Shaping a minibinder for the integron cassette protein Hfx-Cass5

How can one small protein match a surface that is both oily and charged? The site on this target, an Integron Cassette Protein Hfx-Cass5 domain-containing protein from an unclassified Colwellia, mixes aromatic and aliphatic side chains with acids and bases. Covering nonpolar atoms is generally favorable, but taking water away from a charge is costly unless a partner replaces it.

Target sequence: MKVIEKVEILENDQLIVVLASGGKPDYQYIYREAAEVNWDDELKAFKSPAPREWCHSDWFHHIVKVAKNISINLVLNNDTTWVNISNNVKEQILVGRNT

Starting binder, 85 residues: MSEEELERDKKLREELQREAEEYLRKVMNSNKSEEEKEEVRMAFPAALFIIGLLADDPNFYSERPRKWLFRKIREHIEKMKKVAQ

Predicted complex (target, then binder):
Amino acid sequence: MKVIEKVEILENDQLIVVLASGGKPDYQYIYREAAEVNWDDELKAFKSPAPREWCHSDWFHHIVKVAKNISINLVLNNDTTWVNISNNVKEQILVGRNT
Amino acid sequence: MSEEELERDKKLREELQREAEEYLRKVMNSNKSEEEKEEVRMAFPAALFIIGLLADDPNFYSERPRKWLFRKIREHIEKMKKVAQ
């Protein structure tokens, strides 16, 4: 289980999902690159491509699903920081995570 | 998705998996270089991973992400096909 510290949309429109605990997740890189969910060591985050072809909430759910399929359970909590995320996008993320 | 769309997508996933398996066998049973074989060893599990994402919960992705994922499967299969030629 890995706690999400921050969800942020960068200036280049990339969505990033920053992990609270340190260290690169143990995983096979090929599966993440197959689905275009990449890891950034400096940001300690999974990130979407830029440009992207679908909305930010769909990319968030895709990142979580890809991570789960490689045994990384990403979880949000009340301490999660939301940066450059509109209330509408945040609502879409929170509603869809359990379907 | 309607029952018709679910069945169509399932049939497509199965066809893509069979195609990927055929190219894998063709290359691995050939006299292609180890470098060429390794390219196929990387592309095959990439295609299967995406097939698995779509199969796990067929209603998880809306139409636009779902079509994009099918395109990505085809891109990986195309890499295998080019090696097999």

Everything said here about binding, structures and outcomes alike, comes from computational prediction rather than measurement. The binder meets the target with helix 2, helix 3 and the loop between them. Each step mutates the parent, meaning the best design so far, and only an improvement replaces it.

Problem 1. What does A46F+F49L do in helix 2?

Solution. The modelled interface deteriorates. F46 adds target Y29 and E33 to alanine's contacts, but F49 spans target Y31, V66, N69 and I70, whereas L49 reaches only I30 and Y31. Losing that bridge between two target helices may outweigh the gain.

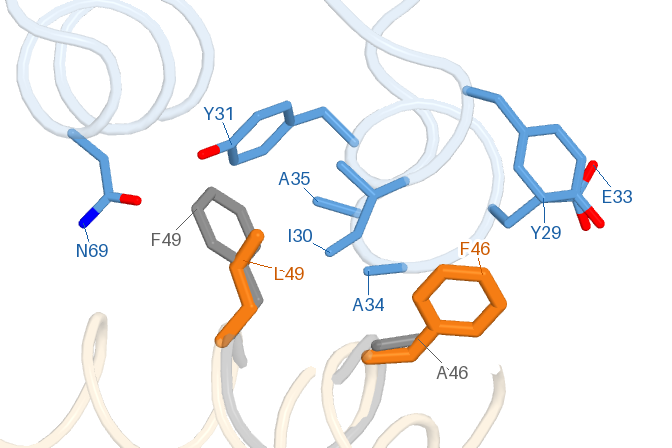
A46F+F49L near target Y29, I30, Y31 and N69, with old side chains gray, new ones orange and target residues blue. Dashes in these pictures mark polar contacts in a single prediction; only those that persist from model to model count as bonds in the text.

Problem 2. How does Y61Q+R64H, in the loop and helix 3, fare?

Solution. The modelled interface deteriorates sharply, and no reliable binding arrangement emerges. In the parent, Y61 lies against target H62 and K65 and hydrogen-bonds to H62, while R64 bonds to the backbone of target E53. Either loss could matter.

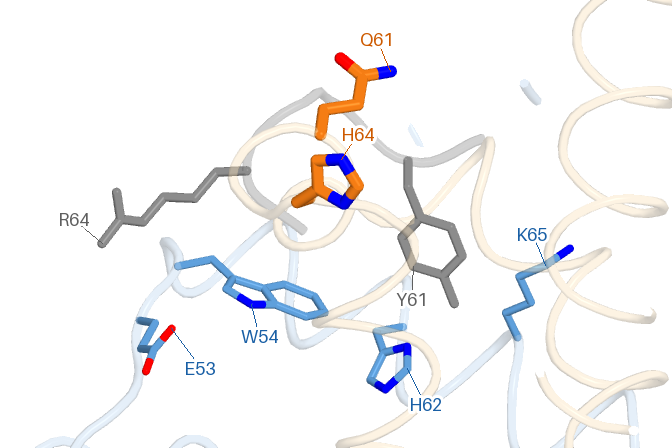
Y61Q+R64H laid onto the parent's pose, beside target E53, W54, H62 and K65.

Problem 3. What follows from P65M+H76F in helix 3?

Solution. The modelled interface improves, and both mutations enter the parent. M65 keeps proline's partners, target W54 and D58, while F76 settles on target A34, which histidine only grazes. Binder R64 trades its backbone bond for a salt bridge to target D58. Better nonpolar coverage is a plausible cause, though neither mutation is tested alone.

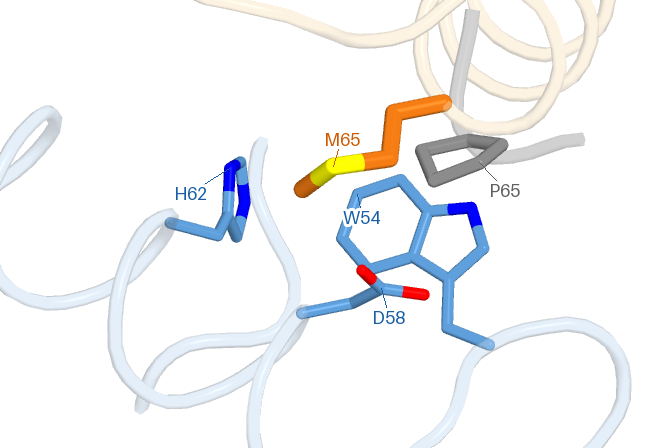
P65M with target W54, D58 and H62.

Problem 4. What about F60A+L69K, in the loop and helix 3?

Solution. A large deterioration of the modelled interface results. F60 covers target H61 and K65, but alanine scarcely reaches K65. Binder K69 gives up leucine's contact with target W54 and hydrogen-bonds to target H62, which binder Y61 no longer holds. The new bond seems poor compensation for the lost packing.

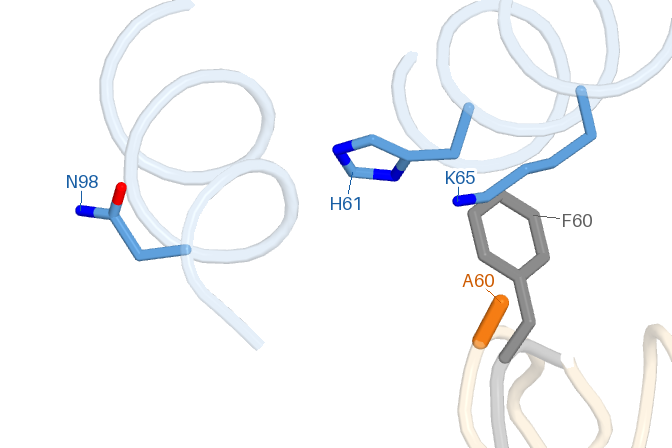
F60A with target H61 and K65.

Problem 5. Does F60Q+M65F, in the loop and helix 3, help or hurt?

Solution. It hurts: the modelled interface deteriorates. F65 adds target W59 and H62 to methionine's contacts, but Q60 loses target H61, and binder D56 loses its salt bridge to target K65. Removing the ring at 60 may again be costly.

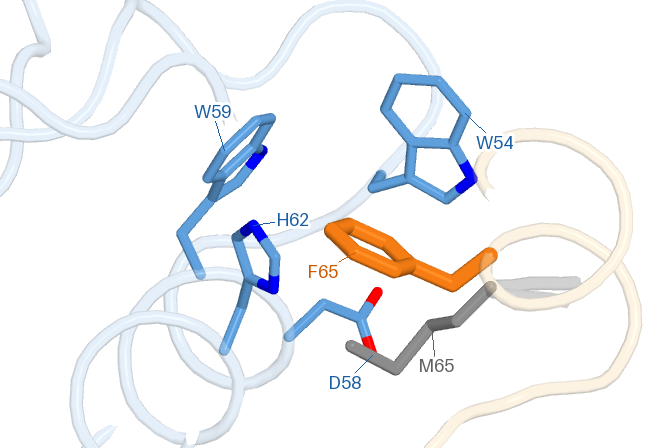
M65F with target W54, D58, W59 and H62.

Problem 6. What happens with L53F+N59S, in helix 2 and the loop?

Solution. The modelled interface deteriorates greatly. F53 keeps leucine's partners, target K65, V66 and N69, and adds H62, yet binder F49 loses V66 and N69. Position 59 has no lasting target contact in either form, so crowding between the two rings is a reasonable guess.

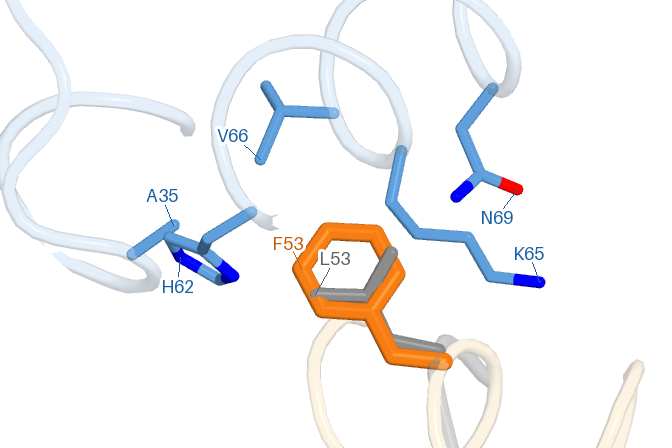
L53F with target H62, K65, V66 and N69.

Problem 7. Where does F60Y+W68R, in the loop and helix 3, lead?

Solution. The modelled interface is essentially unchanged, so the parent stays. Y60 keeps the ring contacts and adds a hydrogen bond to the backbone of target H61. R68 forms salt bridges with target E36 and E53, but loses tryptophan's contact with W59, and binder K72 loses its own bridge to E36. Gains and losses may cancel.

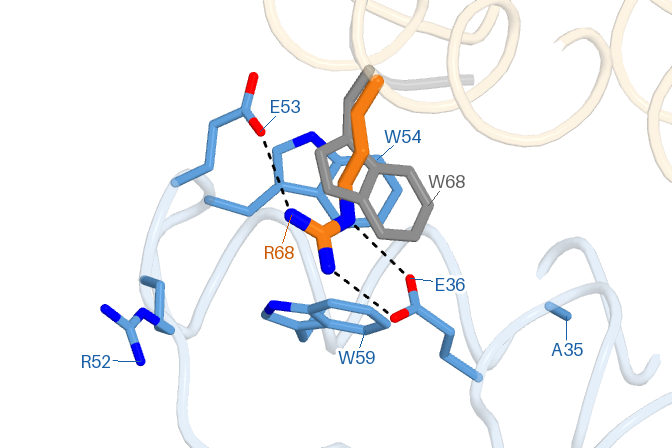
W68R with target E36, E53, W54 and W59.

Problem 8. How does L53Q+L69I, one mutation in each contacting helix, turn out?

Solution. The modelled interface deteriorates severely. I69 touches target W54 as leucine does. Q53 hydrogen-bonds to target N69 and the V66 backbone but stops packing against K65. Those bonds may not repay the cost of stripping water from an amide.

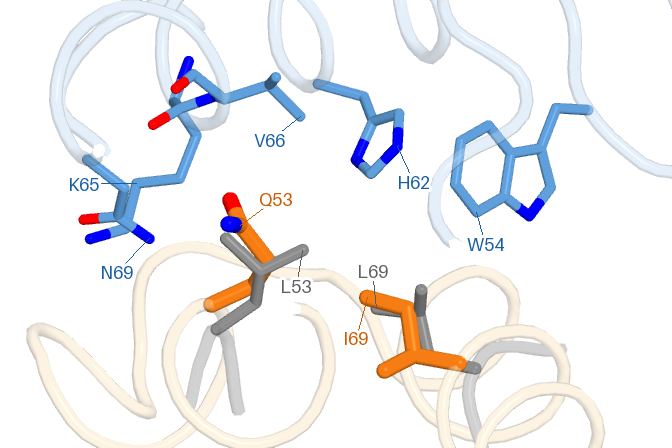
L53Q+L69I with target W54, K65, V66 and N69.

Problem 9. What is the effect of Y61T+W68Q, in the loop and helix 3?

Solution. The modelled interface suffers a steep deterioration. T61 loses tyrosine's hold on target H62. Q68 hydrogen-bonds to target W54 but leaves E36 and W59, which tryptophan covers. Smaller polar residues apparently cannot replace this pair of broad rings.

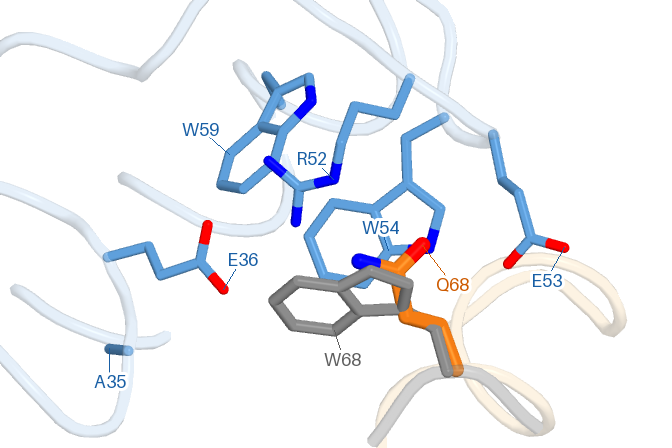
W68Q with target E36, W54 and W59.

Problem 10. What does W68L+R71Y do in helix 3?

Solution. Here the modelled interface deteriorates. Of tryptophan's partners, L68 keeps only target W54. Y71 forfeits arginine's salt bridge to target E53 and finds no stable substitute. Both reduced coverage and lost charge pairing probably contribute.

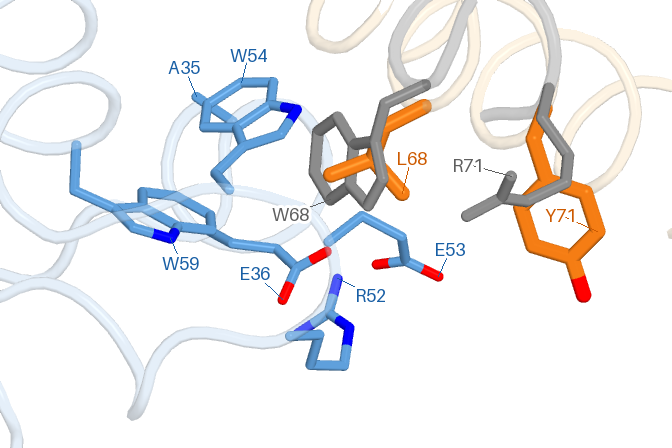
W68L+R71Y with target E36, E53, W54 and W59.

Problem 11. How does R41F+D56N, in helix 2 and the loop, fare?

Solution. This step improves the modelled interface and becomes the parent. Position 56 exchanges its salt bridge with target K65 for a backbone hydrogen bond to it, and binder F49 gains target I70 while losing N69. Neither R41 nor F41 consistently touches the target. The contacts do not readily explain the gain.

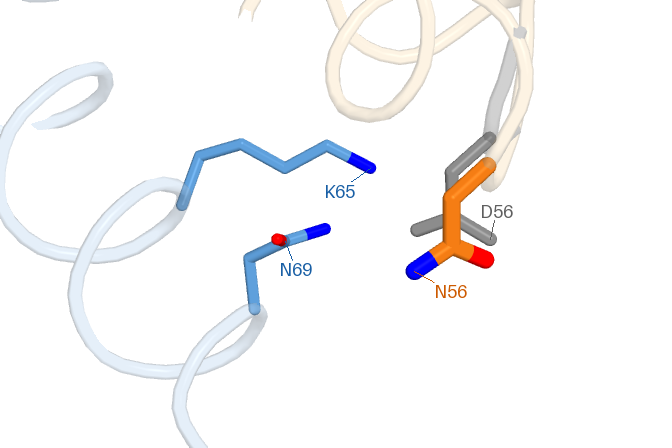
D56N with target K65 and N69.

Problem 12. What happens with A46L+F60Y, in helix 2 and the loop?

Solution. The modelled interface improves, and both mutations are carried forward. L46 keeps target I30 and A34 and adds E33, while binder F49 picks up target I30 and N69. Y60 preserves phenylalanine's packing and again bonds to the backbone of target H61. Each seems to extend an existing fit, though their shares cannot be separated.

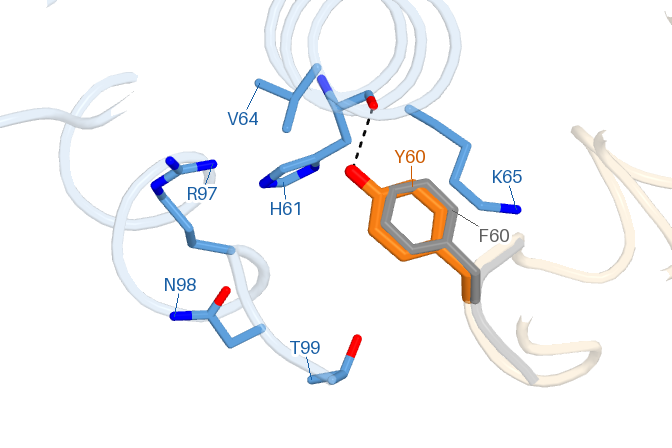
F60Y with target H61, V64 and K65.

Problem 13. Does L53M+D57S, in helix 2 and the loop, help or hurt?

Solution. The modelled interface deteriorates. S57 hydrogen-bonds to target K65, which aspartate only brushes, but binder N56 loses its bond there. M53 reaches beyond leucine to target H62, while binder Y61 loses both packing and bonding to that histidine. New contacts may be displacing better ones.

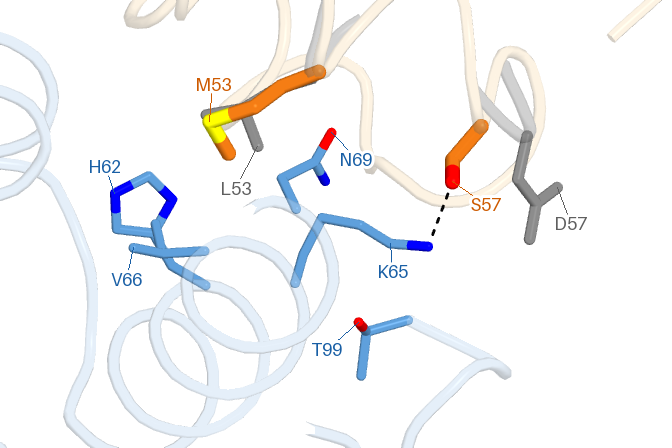
L53M+D57S with target H62, K65, V66 and N69.

Problem 14. What follows from D57I+M65Q, in the loop and helix 3?

Solution. The modelled interface deteriorates drastically, and the binder cannot be placed with confidence. The parent's D57 hardly meets the target, whereas M65 rests on target W54 and D58. An amide may suit that spot poorly, or isoleucine may disturb the loop.

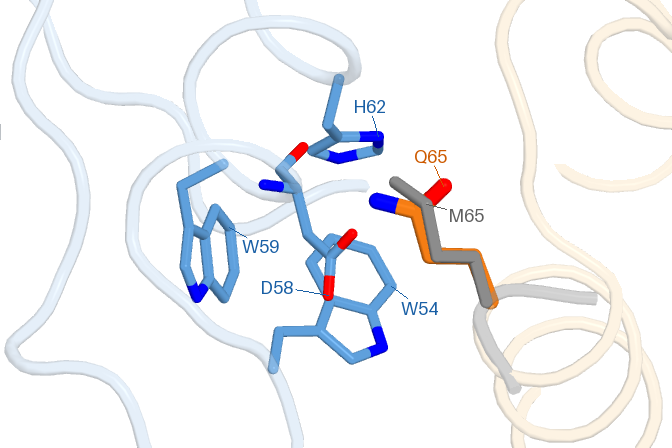
M65Q laid onto the parent's pose, beside target W54, D58, W59 and H62.

Problem 15. What about L53I+K72M, in helices 2 and 3?

Solution. A major deterioration of the modelled interface follows. I53 only skims target K65, V66 and N69, suggesting that branching nearer the backbone spoils leucine's fit. Uncharged M72 also cannot keep lysine's salt bridge to target E36.

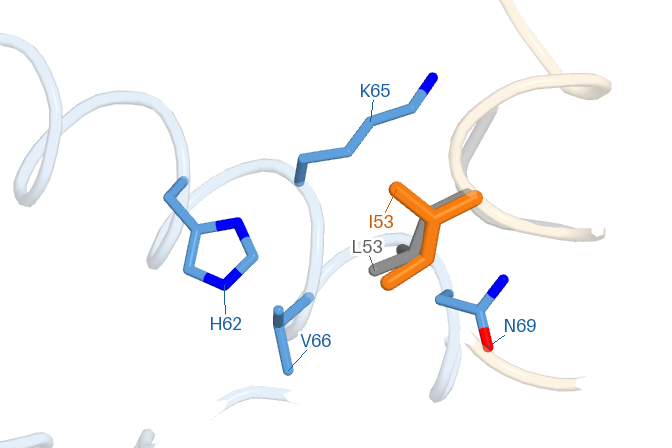
L53I with target K65, V66 and N69.

Problem 16. Where does L46F+D57N, in helix 2 and the loop, lead?

Solution. The modelled interface deteriorates markedly. F46 adds target Y29 and N57 leans on target K65, but binder L53 and N56 lose their backbone bonds to K65, and binder W68 loses its bond to target E53. As may also be true in step 1, a ring at 46 could be bulky enough to shift the binder.

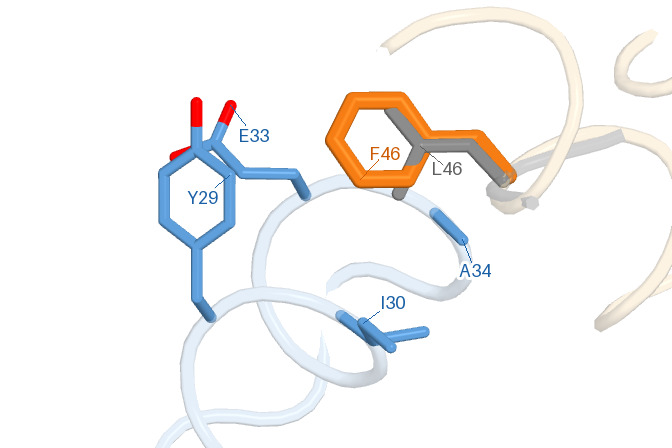
L46F with target Y29, I30, E33 and A34.

Problem 17. What is the effect of F49M+L53M in helix 2?

Solution. The pair makes the modelled interface deteriorate sharply. The methionines keep the old partners except target I70, which position 49 loses. However, binder Y61 lets go of target H62 and binder N56 loses its bond to target K65, as in the earlier L53M step. Flexible chains may support the neighboring loop less well.

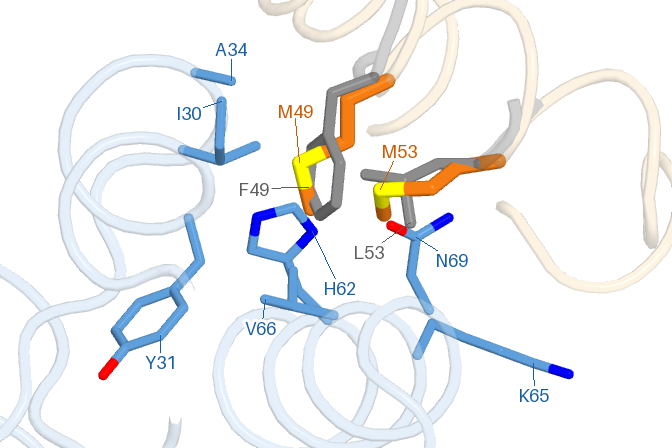
F49M+L53M with target Y31, H62, K65, V66 and N69.

Problem 18. How does F49H+Y61M, in helix 2 and the loop, turn out?

Solution. The modelled interface deteriorates greatly, leaving no trustworthy pose. Histidine is probably too polar for F49's place among target I30, V66 and I70, and methionine lacks the hydroxyl that Y61 can offer target H62.

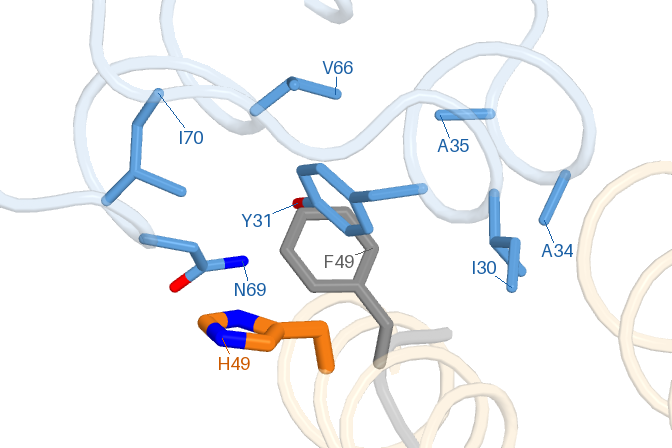
F49H with target I30, Y31, V66 and I70.

The best design comes from step 12 and carries R41F+A46L+D56N+F60Y+P65M+H76F. Its modelled interface is confidently predicted and improves greatly on the start.

Final sequence: MSEEELERDKKLREELQREAEEYLRKVMNSNKSEEEKEEVFMAFPLALFIIGLLANDPNYYSERMRKWLFRKIREFIEKMKKVAQ

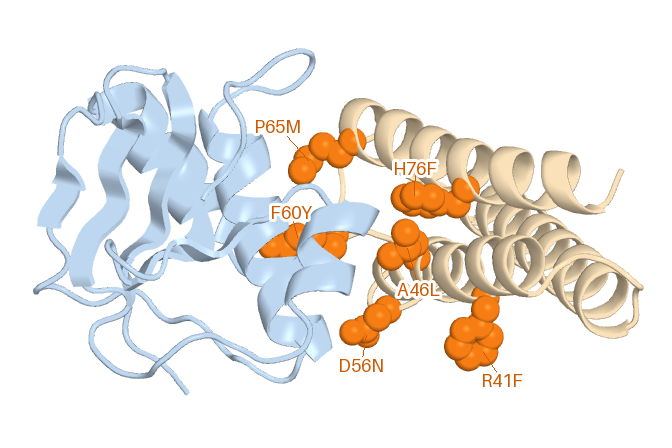
The final complex, with the target pale blue, the binder pale orange and side chains that differ from the start as orange spheres.

What does this target want? Because the mutations come in pairs, lessons about single positions are inferences. On binder helix 2, the predictions favor well-fitted nonpolar side chains: F49 bridging the target's I30 and V66 regions, L53 against target K65, V66 and N69, and leucine rather than phenylalanine at 46. In the loop, they favor rings that also hydrogen-bond, Y60 at target H61 and Y61 at target H62, along with N56's backbone bond to target K65.

On binder helix 3, they favor M65 and W68 around target W54, F76 on target A34, and positive R64, R71 and K72 opposite target D58, E53 and E36, respectively. Arginine at 68 appears tolerable alongside F60Y. They disfavor removing the rings at binder positions 49, 60 and 61, reshaping L53, placing glutamine at 65 or 68, and gaining a new contact at the expense of established ones nearby.